Q: What chemical problem does this site pose?

A: The target, a rhodanese domain-containing protein, presents a loop and neighbouring helices that mix aromatic rings with polar and charged groups. A binder must cover the greasy parts while accommodating the polar ones. All structures and outcomes here are computed, not measured in an assay.

Q: The target sequence is: MKKILLPLLSVFSLSVFADFTSLNTEQTQQAIKNGVAIIDIRRPDEFQRYGTIPSAHKLTFFDERGQYNTTEWLKKFRKIVKDKDQPFILVCAHANRTKTVGRFLSNKLGYTNSQELSGGIINGWIDKGLATTKIAAGEGKPWYKLW

The starting 76-residue minibinder is: QSVFDKLLEKNAMPLLFKDKDGNMSMYVYDDKTKKYEEKVSSSDPAEKEKALKEVFKKAGLSTNSDDFKNFLSMLQ

Backbone model:
Amino acid sequence: MKKILLPLLSVFSLSVFADFTSLNTEQTQQAIKNGVAIIDIRRPDEFQRYGTIPSAHKLTFFDERGQYNTTEWLKKFRKIVKDKDQPFILVCAHANRTKTVGRFLSNKLGYTNSQELSGGIINGWIDKGLATTKIAAGEGKPWYKLW
Amino acid sequence: QSVFDKLLEKNAMPLLFKDKDGNMSMYVYDDKTKKYEEKVSSSDPAEKEKALKEVFKKAGLSTNSDDFKNFLSMLQ
């Protein structure tokens, strides 16, 4: 009889602790193609300066002094993300504001597909040469990057 | 560097949320759990102020500033 030694496979489940997800640029592009809501939480002056990812909803969370109204913001957010299982991707400049807001949405409000663009619109989109409503494809990519 | 930017960089930006009963809670990132955790769920103003002082002090921020007073008033 052949002895079968079953290896103890340590299955590292990628989903075990993922209650908030940082997506890379390619994953974000694919999500947009699939109709996932993109929500830009930056200030209006930031929208004017570099535009937004095309199709992004503009829904400012923090003002210039860091002040906010979570209850009023959520009323508007729920018009875009209509149930707790609906996926969405938050965007800010460098993915600092979106970590705060996105983790709160998942940890305390039970959104099961709370996501952000890694590096935000600057590092994760414009620096990669992707178009915004104000920047043509290729114009935003730093010249010293060989990507 | 603004108080806002420093709070964000240190993962210490408090999120204030009012529930359906009108009680304001404060949520802050916990470095040990790697999640946003409720820091106060009391209607007691002294407990709210104590919790906010701990957040600001941990971030190296003054508790005698206009920024602190503004956050405290939002927590009411």

In the first round, is K18M predicted to give a stronger binder?

A: No, a weaker one. Binder Lys18, on strand 1, only grazes target Thr71. Methionine gains a backbone hydrogen bond there, but binder Met13 and Met74 both lose contact with target Tyr68, which may outweigh it.

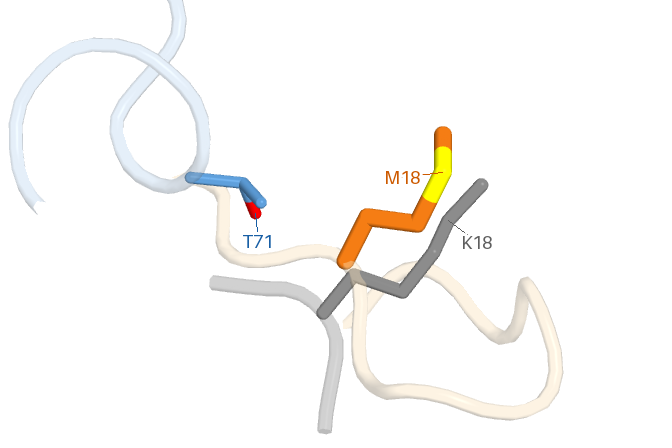
K18M near target Thr71, with the old side chain gray, the new one orange and target residues blue. These views use one predicted model apiece and draw its polar contacts as dashes; the discussion ignores those that don't recur across predictions.

Q: Would the starting design be expected to bind better or worse after F4L and L15Q?

A: Far worse, with no reliable placement on the target. Binder Phe4, in helix 1, normally rests on target Phe62, Gly66 and Arg97. Binder Leu15, on strand 1, nestles among target Phe61, Phe62, Tyr68, Thr100 and Phe104. A polar amide probably suits that aromatic pocket poorly, though the two substitutions cannot be separated.

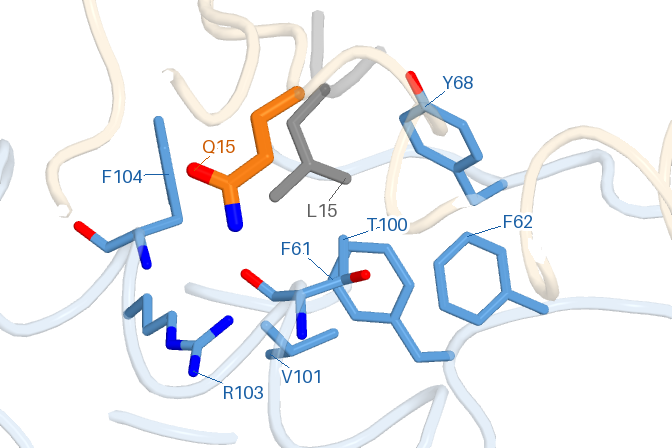
L15Q, laid onto the earlier pose, among target Phe61, Phe62, Tyr68 and Phe104.

Q: What is the impact of Y29H with E38D?

A: Predicted binding strength decreases. On strand 2, binder Tyr29 lies against target Arg103, a contact the smaller histidine does not keep. Binder Asp38 only brushes target Lys108. Binder Phe17 also loses target Leu109, and binder Met74 loses target Tyr68, so the cost may be spread out.

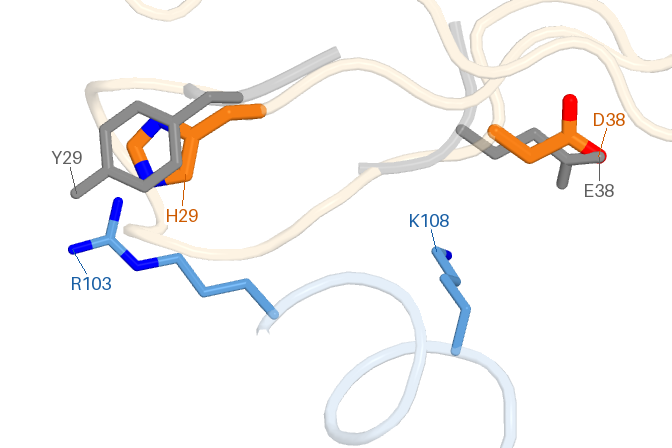
Y29H and E38D with target Arg103 and Lys108.

Q: If we make K35E and E38K, do we lose predicted affinity?

A: No, it is about the same. On strand 3, binder Lys35 packs against target Asn107, which glutamate scarcely reaches, while position 38 makes no lasting contact with either charge. This charge swap seems peripheral, and the starting design stays.

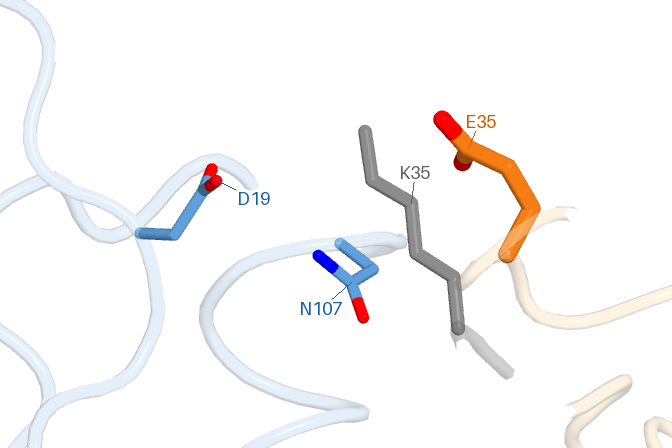
K35E with target Asp19 and Asn107.

Q: Is the L16Q variant modelled as a stronger binder?

A: Yes, stronger, and it becomes the best design so far. Binder Leu16, on strand 1, forms backbone hydrogen bonds to target Tyr68 and Thr70 and leans on Tyr68. Glutamine keeps both bonds without that packing. The contacts do not explain the gain, but this position evidently accepts a polar side chain.

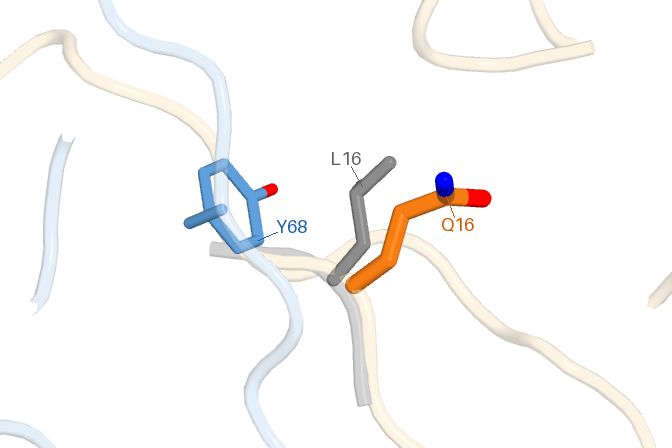
L16Q beside target Tyr68.

Q: Would it bind better or worse after F4S and L8F?

A: Worse, the prediction suggests. In helix 1, binder Ser4 replaces the ring's packing with hydrogen bonds to the backbone of target Arg65 and Gly66. Binder Phe8 keeps leucine's contacts with target Phe62 and Arg97 but trades Asn96 for Thr100, and binder Met13 loses target Tyr68. The new bonds may not repay the lost nonpolar cover.

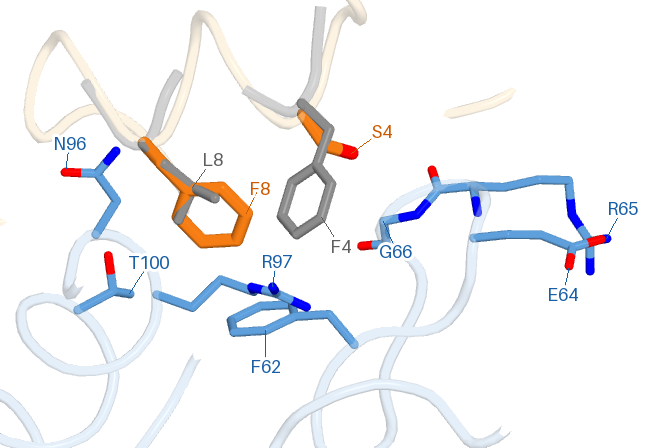
L8F and F4S near target Phe62, Arg65, Gly66 and Arg97.

Q: How do F4I and Y36W affect binding strength?

A: It is predicted to be about unchanged, so neither is kept. Binder Ile4 retains only target Gly66. On strand 3, binder Tyr36 packs against target Arg103 and Phe104 and hydrogen-bonds to the backbone of Thr100. Tryptophan loses that bond and Arg103, but covers target Thr100, Phe104 and Asn107 and keeps a backbone bond to Asn107. Binder Leu8 and Lys34 also gain contacts, so gains and losses may cancel.

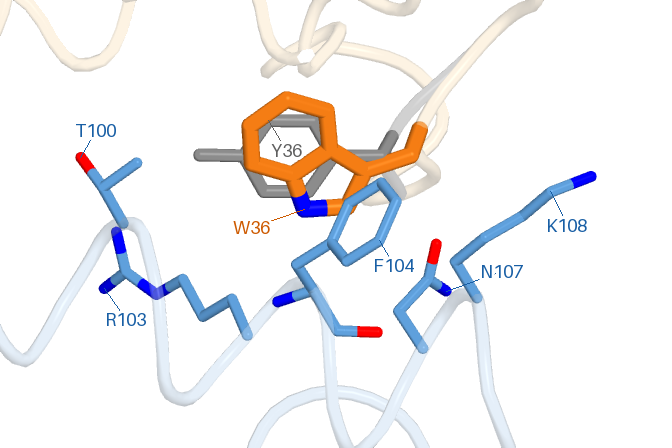
Y36W near target Thr100, Arg103, Phe104 and Asn107.

Q: If we make N11Y, do we lose affinity?

A: Yes, predicted affinity falls. Binder Asn11, in a loop, hydrogen-bonds to target Arg103, whereas tyrosine rests against target Lys99. A small amide is a good partner for arginine's hydrogen bond donors, and the new packing apparently cannot replace it.

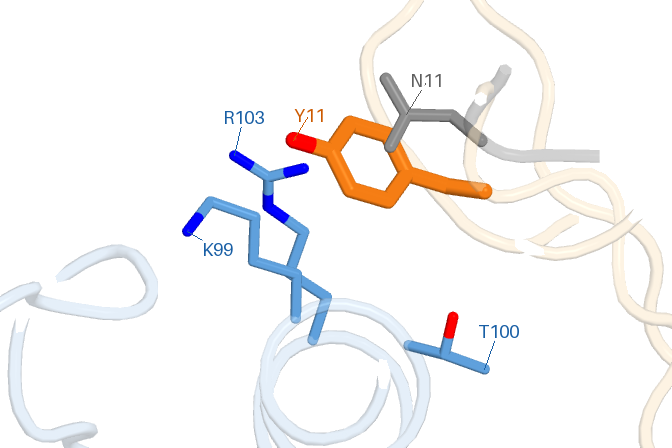
N11Y with target Lys99 and Arg103.

Q: Is the variant with L15K and Y27A expected to be stronger?

A: No, far weaker, and its position on the target becomes uncertain. Lysine would bring a charge into the aromatic pocket that binder Leu15 fills. Alanine removes the strand 2 ring with which binder Tyr27 covers target Phe104 and Lys108. Either could be responsible.

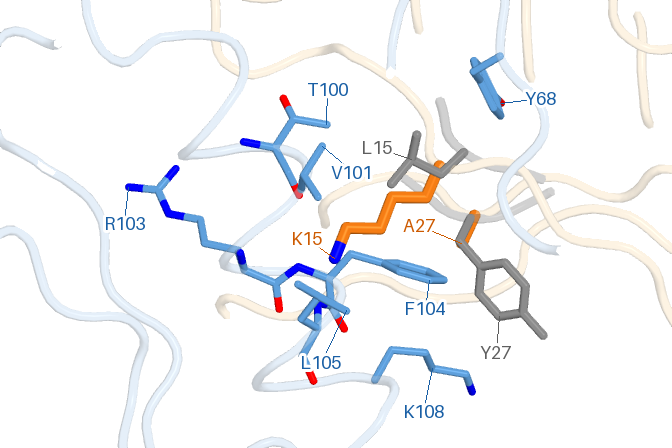
L15K and Y27A, laid onto the earlier pose, near target Tyr68, Phe104 and Lys108.

Q: Better or worse after Y27M and L75V?

A: Far worse, by prediction. Binder Met27 still touches target Phe104 and Lys108. Near the binder's C-terminus, Val75 loses leucine's faint contact with target Tyr68, and binder Phe17 shifts from target Thr70 to Lys108. A flat ring may matter at 27, but these modest changes do not explain so large a drop.

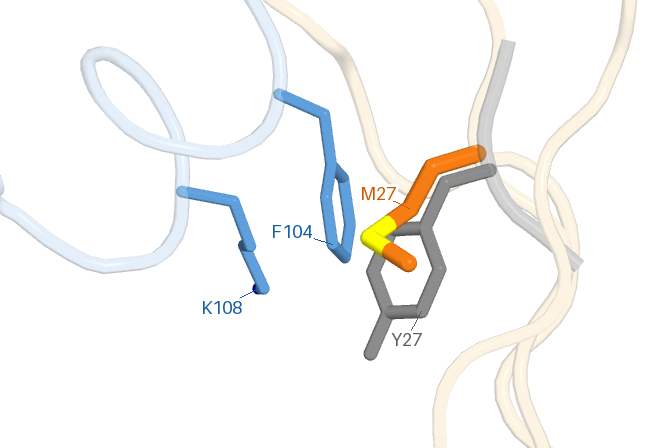
Y27M against target Phe104 and Lys108.

Q: What does K34G do to binding strength?

A: Predicted strength is essentially unaffected, and the substitution is not kept. Binder position 34, on strand 3, only skims target Asn107 as lysine or glycine, so its side chain seems dispensable.

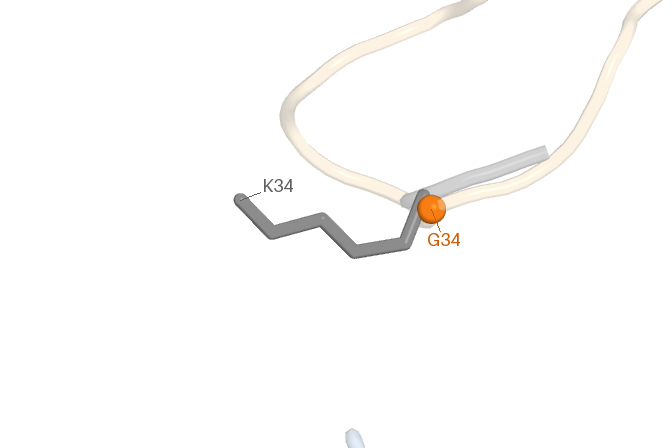
K34G, with no target residue close enough to be drawn.

Q: Do A12L and F17L cost affinity?

A: No, the prediction is a gain, and both join L16Q in the best design so far. Binder position 12, in a loop, has no stable target contact before or after. On strand 1, binder Leu17 keeps target Thr70 and Phe104 but gives up phenylalanine's contacts with Leu74 and Leu109. Binder Lys35 also leaves target Asn107. Fewer contacts do not explain an improvement, and neither substitution can take sole credit.

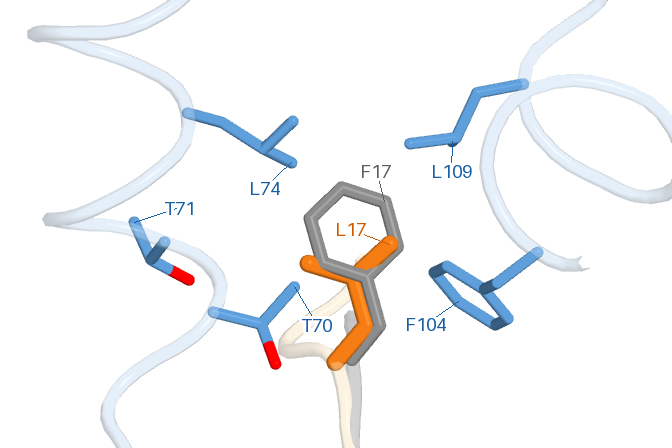
F17L among target Thr70, Leu74, Phe104 and Leu109.

Q: Do L15V and F56L give a stronger binder?

A: No, it is modelled as weaker. Binder Val15 reaches only target Phe104, losing the rest of the pocket, while binder position 56, in helix 2, has no steady target contact either way. Binder Phe4 loses target Arg97, though binder Lys34 and Leu75 gain contacts. Valine is plausibly too short, but it is not tested alone.

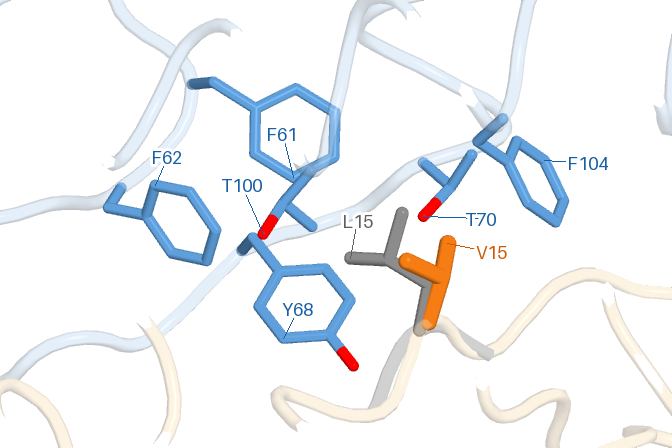
L15V near target Phe61, Phe62, Tyr68 and Phe104.

Q: Would binding be better or worse after L15F?

A: Worse, as computed. Binder Phe15 keeps target Phe61, Thr100 and Phe104 and adds Val101, but loses Phe62 and Tyr68. Despite some gains elsewhere, hydrogen bonds from binder Asn11 to target Arg103 and from binder Gln16 to target Tyr68 disappear. The bulky, rigid ring may push its neighbours out of line.

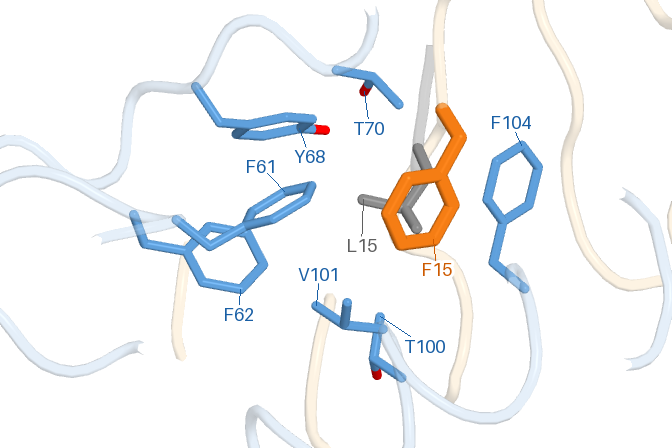
L15F among target Phe61, Thr100, Val101 and Phe104.

Q: What is the impact of L15M?

A: Predicted binding strength increases, making this the best design so far. Binder Met15 contacts target Phe61, Thr100 and Phe104, dropping Phe62 and Tyr68. Binder Leu8 gains target Thr100, and binder Lys35 regains target Asn107. A flexible, unbranched nonpolar chain may fill the pocket while sparing the hydrogen bonds that phenylalanine disturbs.

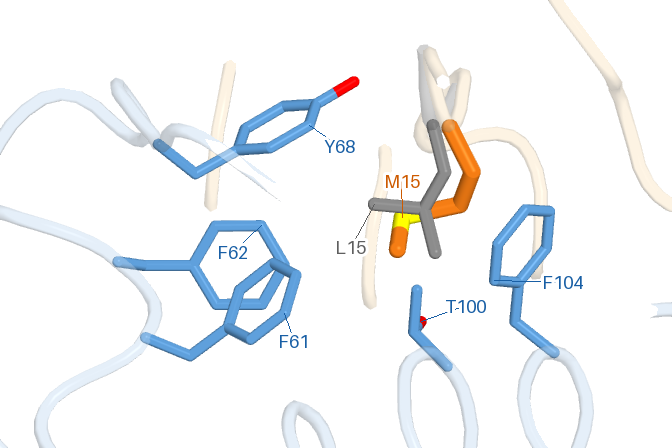
L15M among target Phe61, Thr100 and Phe104.

Q: If we make Y36L, do we lose affinity?

A: Yes, predicted affinity falls sharply, and no dependable binding arrangement emerges. Binder Tyr36 spans target Arg103, Phe104 and Asn107, with hydrogen bonds to Thr100 and Asn107. Leucine lacks both ring and hydroxyl. Since tryptophan is tolerated alongside F4I, the broad aromatic face is probably the greater loss.

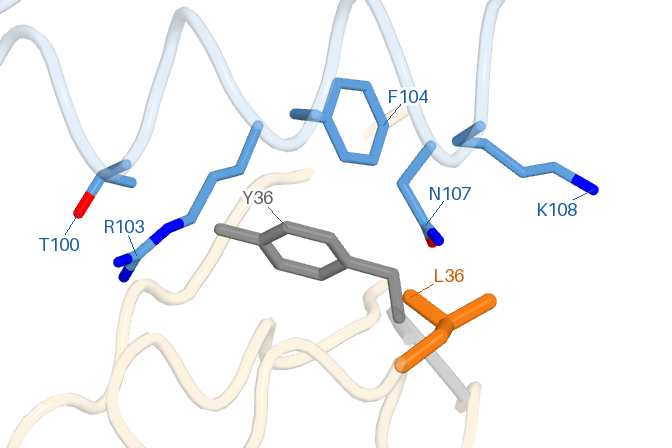
Y36L, laid onto the earlier pose, near target Thr100, Arg103, Phe104 and Asn107.

Q: Is the variant with K34T and M74W stronger?

A: No, it is expected to be weaker. Binder Thr34, like lysine, hardly meets target Asn107. In helix 3, binder Met74 lies against target Arg65 and Gln67; tryptophan trades Arg65 for Tyr68, and binder Leu8 gains target Phe62. Because position 34 tolerates glycine, the bulky tryptophan is the likelier cause, though that is unproven.

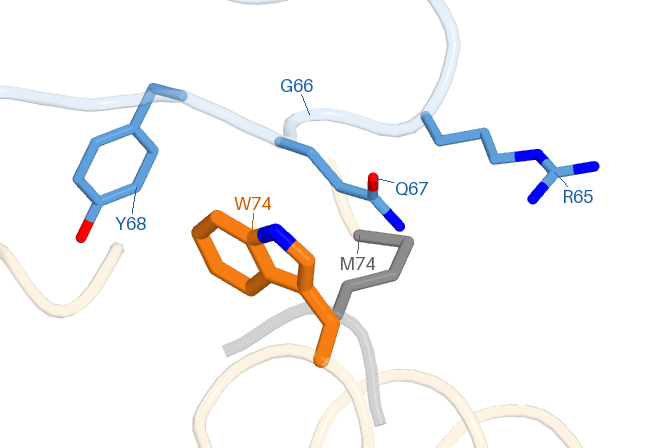
M74W beside target Arg65, Gln67 and Tyr68.

Q: Better or worse after M15A?

A: Far worse in the prediction, with no trustworthy docked structure. A lone methyl group presumably cannot fill the space binder Met15 occupies between target Phe61, Thr100 and Phe104.

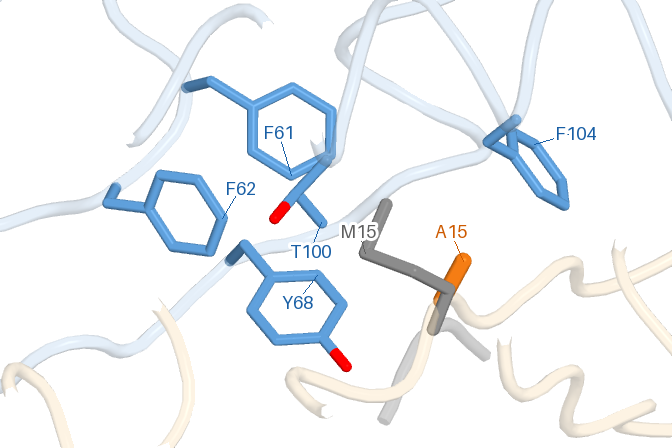
M15A, laid onto the earlier pose, near target Phe61, Thr100 and Phe104.

Q: Which design is best overall?

A: The one carrying A12L, L15M, L16Q and F17L. It is predicted to bind far better than the start, with a confidently modelled interface.

Its sequence is: QSVFDKLLEKNLMPMQLKDKDGNMSMYVYDDKTKKYEEKVSSSDPAEKEKALKEVFKKAGLSTNSDDFKNFLSMLQ

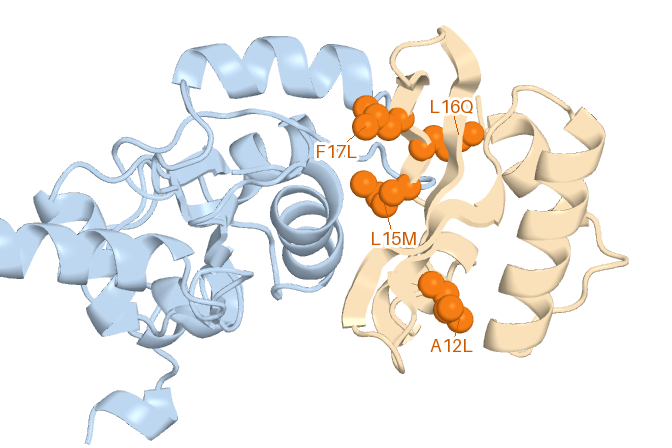
The final complex, with the target pale blue, the binder pale orange and side chains that differ from the start as orange spheres.

Q: What does this target want from a binder?

A: The predictions favor a medium-sized nonpolar side chain at binder position 15, best of all methionine, against target Phe61, Thr100 and Phe104. They favor a large aromatic at 36 and a small hydrogen-bonding residue at 11, facing target Arg103. Binder positions 14 and 16 hold the target loop through backbone hydrogen bonds, with glutamine preferred to leucine at 16.

Paired substitutions suggest, less firmly, keeping tyrosines at binder positions 27 and 29, nonpolar cover at 4 and 8, leucines at 12 and 17, and methionine at 74. Positions 34, 35 and 38 look permissive. The changes to avoid are leucine at 36, tyrosine at 11, methionine at 18, and anything tiny or bulky, and probably anything polar or charged, at 15.